Mutational analysis of a nanobody designed against a CxxC motif-containing protein

A loop proline, touched by two binding loops of the starting nanobody, marked the site examined on the target, a CxxC motif-containing protein from Eubacteriales. All structures and binding outcomes described here were computed predictions, and none was measured experimentally.

Target sequence: MKKTDKHQELICIICPRGCRLTAETGPDGKLEISGNSCPRGIEYARQELTAPMRVLTALMRLQNMEKPVSVKTDRPVPKALLFDCAAEIYRTHPAPPVRRGDILIRDLCGTGCNVVATRDAIAGESR

Starting nanobody sequence: DVQLQASGGGSVQAGGSLRLSCVASQNLSNFVLIGWYRQVPGSQRERVALIFNGTPRYAGSVEGRFTISRDNAKNSIYLQMNNLKPEDSAVYYCRAVDDYNYWGQGTQVTVSS

Residues were numbered sequentially along each chain, not by an antibody scheme. The proline, target Pro78, lay against binder Val32 of CDR1 and Phe52 of CDR2. Binder Arg57, Arg95 and Asp98 formed salt bridges with target Asp107, Asp84 and Lys3, respectively, and binder Asp99 shared a backbone hydrogen bond with target Thr50. Each mutant was made from, and compared with, the best design so far, called the template.

L33T and V97I in the binder were predicted to make it a far poorer binder than the template. Leu33 of CDR1 had grazed target Leu81, and Val97 of CDR3 had grazed target Ala80 and Leu81. The mutant could not be placed reliably on the target, a result these faint contacts did not explain, and it was discarded.

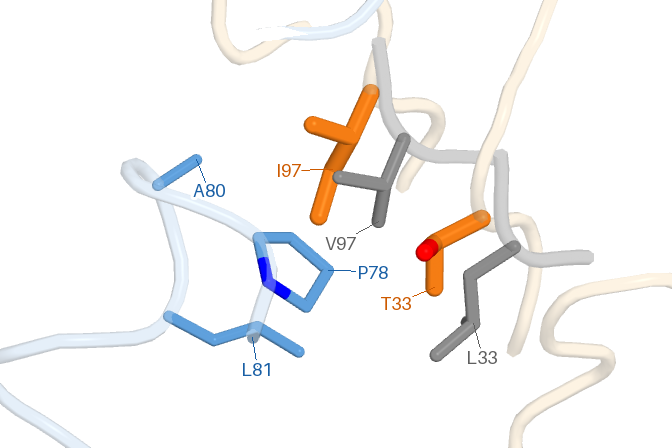
Binder mutations V97I and L33T near target Pro78, Ala80 and Leu81, with old side chains gray, new ones orange and target residues blue. The close-ups each come from a single predicted structure, whose polar contacts are dashed; the description keeps to bonds found in a majority of the models.

With L50F and Y102R, the binder was expected to bind far less readily. Leu50 of CDR2 had rested against target Gly110, while Tyr102 of CDR3 had only brushed target Lys3. No dependable complex emerged. A rigid ring may have crowded the glycine backbone, or arginine may have been repelled by the lysine. Neither mutation was kept.

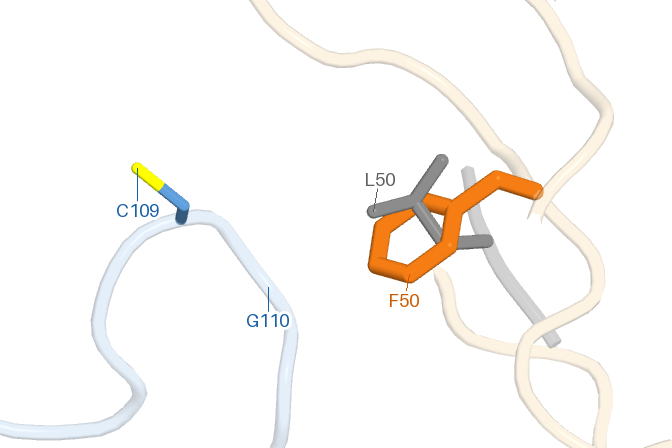
Binder mutation L50F beside target Cys109 and Gly110.

For V32G and L50S, the computed verdict was far worse. Binder Val32 had contacted target Ala51 and Pro78, and binder Leu50 had covered target Gly110. Both mutations removed nonpolar surface, and glycine may also have loosened CDR1. The mutant had no well-defined binding position, and the template stood.

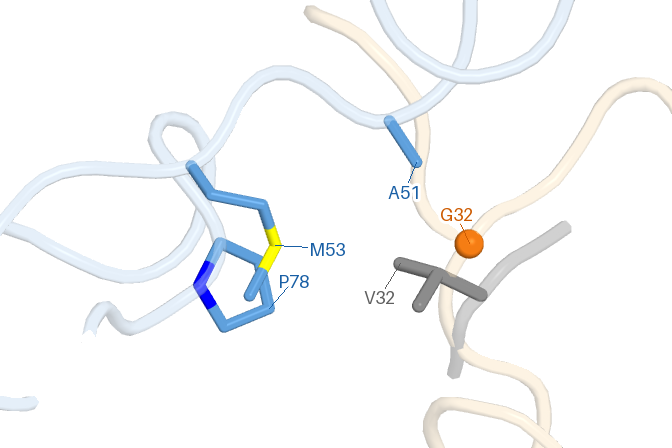
Binder mutation V32G with target Ala51, Met53 and Pro78.

The interaction made by the F52A and Y102G mutant was predicted to lose a great deal of strength. The ring of binder Phe52 had spanned target Pro78 and Thr111, a reach that alanine lacks. This seemed a likelier cause than losing the marginal contact of binder Tyr102 with target Lys3, although the mutations were not separated. The mutant gave no credible complex and was dropped.

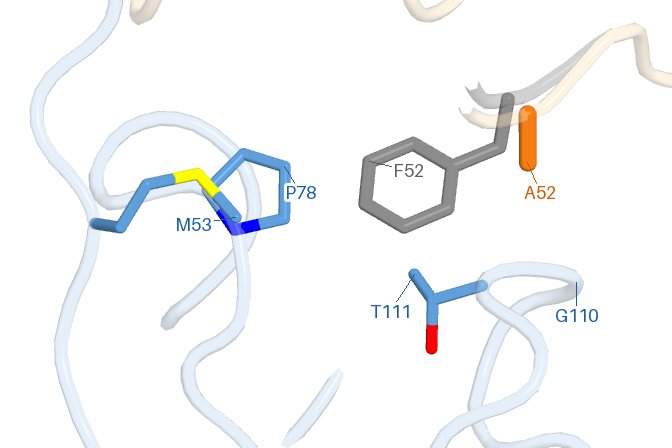
Binder mutation F52A, laid onto the earlier design's pose, with target Met53, Pro78 and Thr111.

L33I and R57K gave a much poorer predicted binder than the template and were not retained. Arg57 of CDR2 had paired with target Asp107 and lain against target Thr111 and Gly112, while binder Leu33 had skimmed target Leu81. Although charge and hydrophobicity were conserved, the mutant could not be positioned with confidence. The altered shape of either side chain may have been responsible.

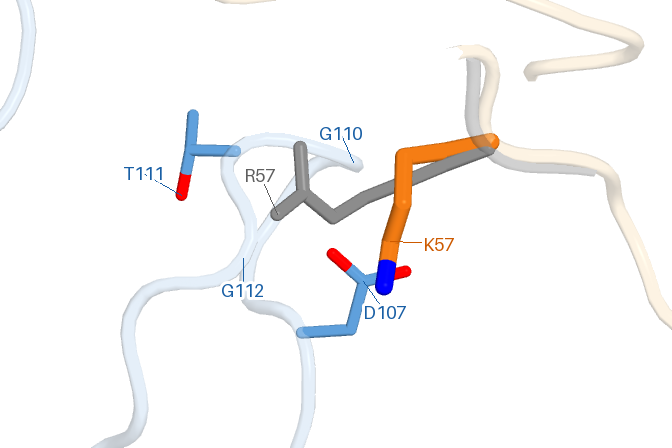
Binder mutation R57K, superimposed on the earlier design's pose, with target Asp107, Thr111 and Gly112.

Carrying R57K and D98N, the binder was expected to bind about as before, and the template was unchanged. Binder Lys57 kept the salt bridge to target Asp107 but not the packing against Thr111 and Gly112. In CDR3, Asn98 gave up the bridge to target Lys3 and lightly touched target Thr50, Ala51 and Ala80. That bridge therefore appeared dispensable, and the tolerance of lysine here cast suspicion on L33I in the preceding mutant.

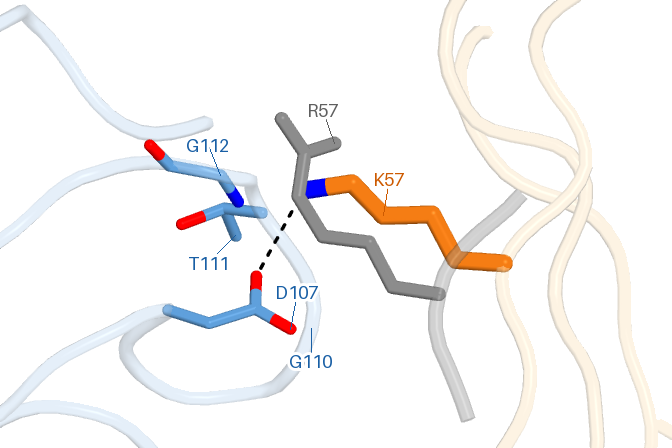
Binder mutation R57K with target Asp107, Gly110, Thr111 and Gly112.

For F52Y and Y100E, the computed verdict was better, and both entered the template. Binder Tyr52 lay against target Pro78 and Thr111 as phenylalanine had. In CDR3, Tyr100 had brushed target Met1, Lys3 and Ala80, whereas Glu100 brushed only Ala80. An aromatic ring against proline, a generally favorable pairing, was preserved, but the contacts did not account for the gain.

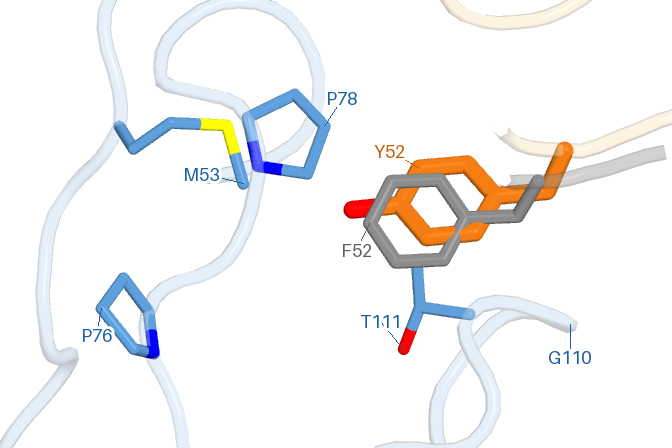
Binder mutation F52Y with target Met53, Pro76, Pro78 and Thr111.

The interaction made by the L50S and N101S mutant roughly kept the predicted strength of the template. Binder Ser50 scarcely reached target Gly110, and Ser101 of CDR3 lost the hydrogen bond that asparagine had made to the backbone of target Ala80. Binder Arg57 gained packing against target Asp107, perhaps in compensation. The pair was not adopted, but it suggested that V32G had been the more damaging partner of L50S on the earlier template.

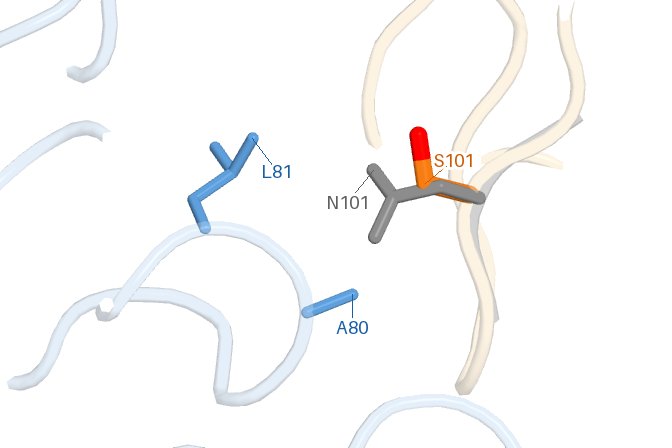
Binder mutation N101S beside target Ala80 and Leu81.

Q26I and L33F, both in CDR1, were predicted to yield a poorer binder and were set aside. Ile26 lost the faint contact of glutamine with target Lys3. Binder Phe33 pressed against target Leu81, and binder Val97 gained packing with target Ala80. However, binder Val32 shifted from target Pro78 to Ala51, and binder Arg57 came away from target Thr111. The larger ring may have improved its own contact while displacing its neighbors.

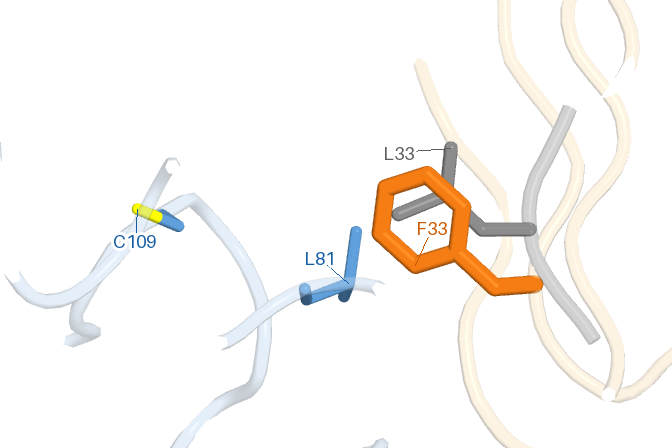
Binder mutation L33F with target Leu81 and Cys109.

With Y52S and Y102L, the binder was expected to bind less readily, so the template remained. Binder Ser52 hydrogen-bonded to the backbone of target Gly110 and still met Thr111, but no longer covered Pro78. Binder Leu102 made no consistent contact. Binder Leu33 gained packing with target Thr111, while binder Arg57 lost its packing there and at Gly110. The new hydrogen bond apparently could not make up for the missing ring.

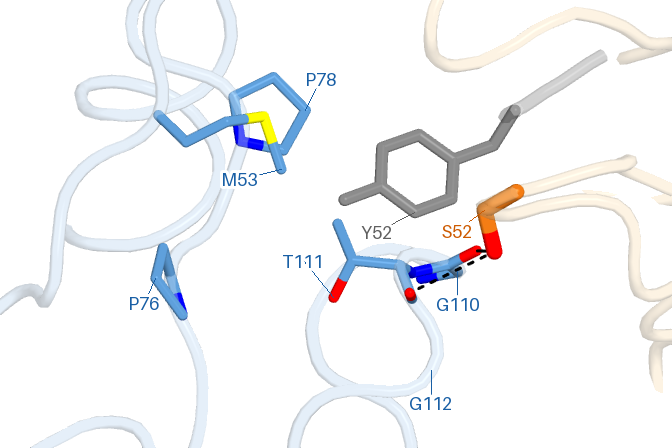
Binder mutation Y52S with target Pro78, Gly110, Thr111 and Gly112.

For V32I and R95S, the prediction was far worse, and neither was kept. Binder Val32 had rested on target Pro78, and Arg95 of CDR3 had paired with Asp84 on a target helix. The mutant yielded no trustworthy complex. Serine has neither the charge nor the length for that salt bridge, a plausible cause, although isoleucine might also have crowded the proline.

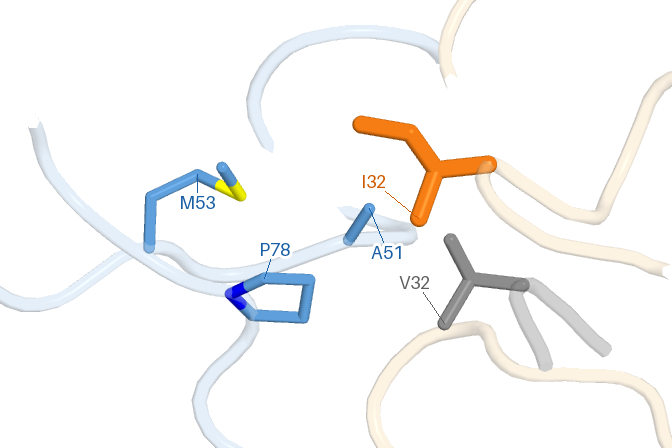
Binder mutation V32I with target Ala51, Met53 and Pro78.

The modelled interaction of the R57N and R95N mutant fell far below that of the template. Two neutral amides replaced the binder arginines that had bridged to target Asp107 and Asp84, and Arg57 had also lain along target Gly110 to Gly112. No reliable placement was found, probably because both acidic residues had lost their partners. The mutant was discarded.

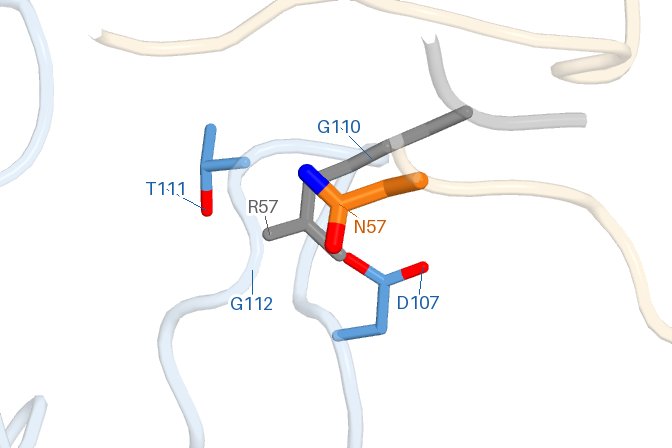
Binder mutation R57N with target Asp107, Gly110, Thr111 and Gly112.

N53F and V97L were predicted to make a better binder, which became the template. Asn53 of CDR2 had made no lasting contact, whereas Phe53 lay against target Met53. Binder Leu97 fitted against target Pro78, Ala80 and Leu81, where valine had only grazed the last two. Binder Leu33 also closed onto target Leu81, although binder Arg57 lost its packing with target Gly110. Fuller coverage of this nonpolar patch probably explained the gain, which could not be assigned to either mutation alone.

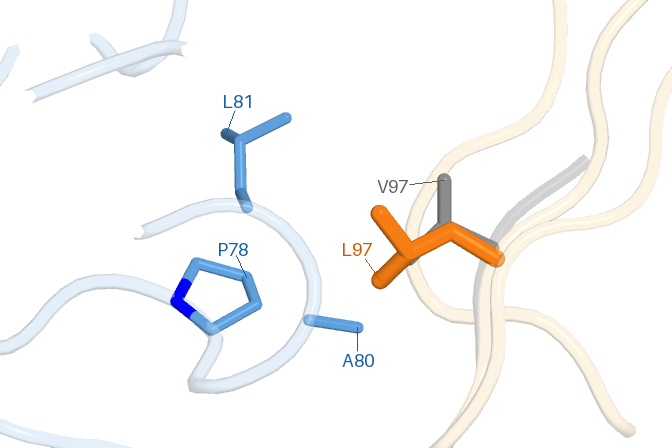
Binder mutation V97L with target Pro78, Ala80 and Leu81.

Bearing Y52W and F53Y, the binder was expected to bind far less readily. Binder Tyr52 had covered target Pro78 and Thr111, and binder Phe53 had met target Met53. The mutant settled into no convincing complex and was dropped. Both positions remained aromatic, so tryptophan may have been too bulky, or the new hydroxyl poorly suited to the methionine.

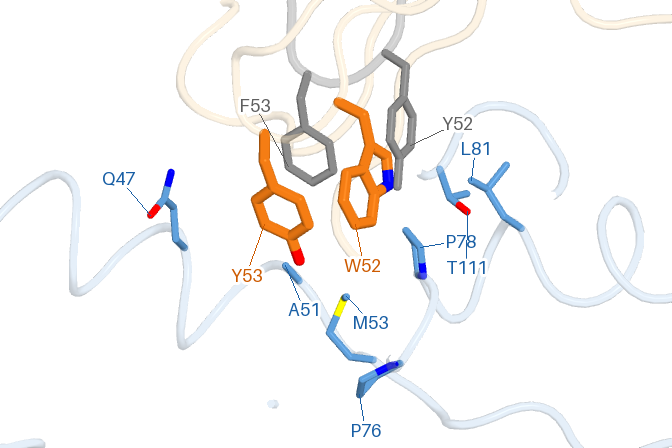
Binder mutations Y52W and F53Y with target Met53, Pro78 and Thr111.

For D98N and N101S, the computed verdict was better, and both were carried forward. In this template, binder Asp98 already lacked its salt bridge and only brushed target Thr50, Ala51 and Ala80, as did Asn98. Binder Ser101 lost the hydrogen bond to the target Ala80 backbone, while framework Gln44 gained one to target Arg91. The local contacts did not explain the improvement. Each mutation had earlier belonged to a pair that made little difference, so its effect may have depended on its partner or the template.

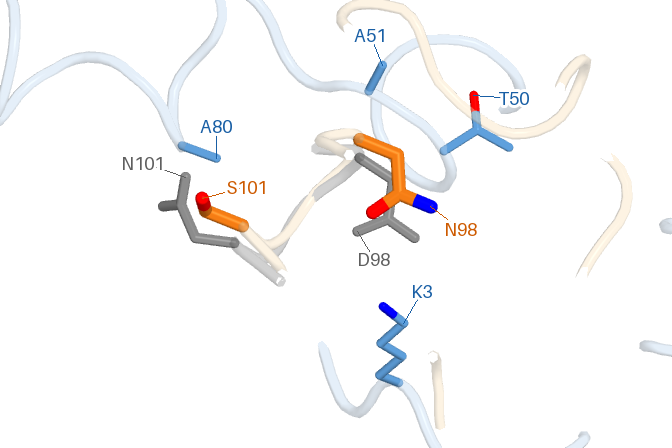
Binder mutations D98N and N101S with target Lys3, Thr50, Ala51 and Ala80.

The interaction made by the R95Y and N98V mutant was predicted to weaken sharply, and the template was retained. Binder Arg95 had bridged to target Asp84, whereas binder Asn98 had made only glancing contacts. As with serine and asparagine at position 95, no dependable complex was obtained. Loss of the positive charge was the common feature and the likeliest cause, although a second mutation was present each time.

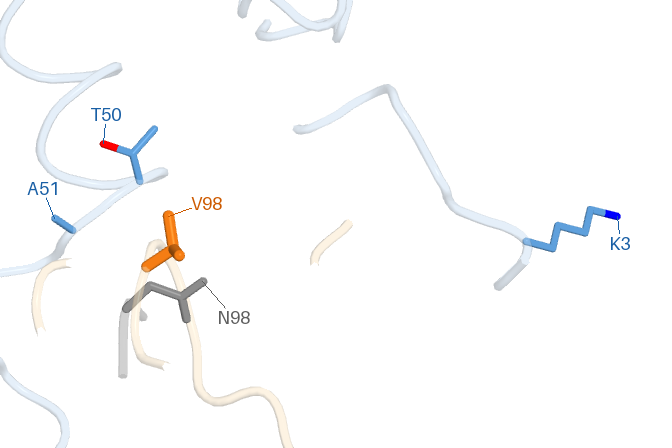
Binder mutation N98V with target Lys3, Thr50 and Ala51.

Y52F and F53L gave a poorer predicted binder and were not adopted. Binder Phe52 still covered target Pro78 and Thr111 and also reached Met53, but binder Leu53 had no stable contact. Binder Val32, Leu50 and Arg57 gained packing with target Pro78, Gly110 and Gly112, respectively, while binder Leu33 lost its packing with target Leu81 and binder Gln44 its hydrogen bond to target Arg91. Removing the ring at 53 or the hydroxyl at 52 may have shifted the binder into a less favorable position.

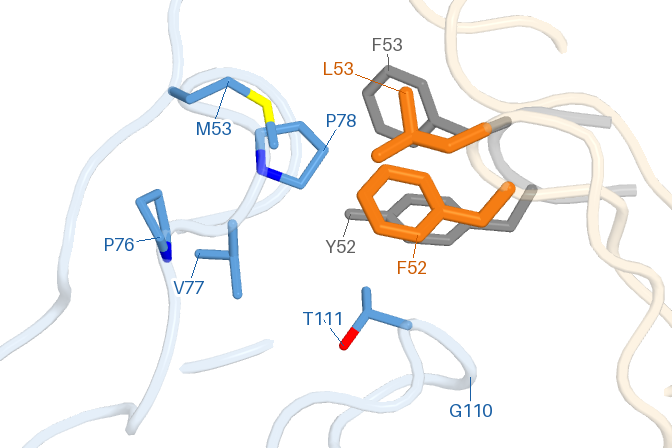
Binder mutations Y52F and F53L with target Met53, Pro78, Gly110 and Thr111.

The best design overall carried F52Y, N53F, V97L, D98N, Y100E and N101S. It was predicted to bind far better than the starting nanobody, with moderate confidence in the modelled interface.

Final nanobody sequence: DVQLQASGGGSVQAGGSLRLSCVASQNLSNFVLIGWYRQVPGSQRERVALIYFGTPRYAGSVEGRFTISRDNAKNSIYLQMNNLKPEDSAVYYCRALNDESYWGQGTQVTVSS

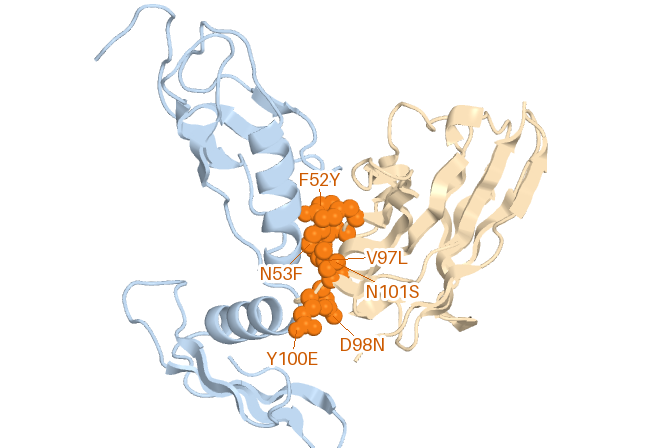
The final complex, with the target pale blue, the binder pale orange and side chains that differ from the start as orange spheres.

Taken together, the predictions favored a binder that covered the nonpolar patch around target Pro78 and met the acidic residues of the site with positive charges. The preferred binder side chains were tyrosine at 52 against target Pro78 and Thr111, phenylalanine at 53 against Met53, and leucine at 97 against Pro78, Ala80 and Leu81, supported by binder Val32 and Leu33. Arginine was favored at binder position 95 for target Asp84 and at 57 for Asp107, where lysine was tolerated in one pairing. In the final model, framework Arg47 and Gln44 also engaged target Glu88 and Arg91, and binder Asp99 engaged target Lys3 and the Thr50 backbone, although these three positions were never varied.

Because mutations always came in pairs, these preferences remained inferences. The predictions disfavored removing the charge at binder position 95, placing a small residue or tryptophan at 52, replacing Phe53 with leucine or tyrosine, and altering Val32 or Leu33. Binder positions 50, 98, 100 and 101 appeared more permissive, each accepting a new polar side chain in at least one mutant.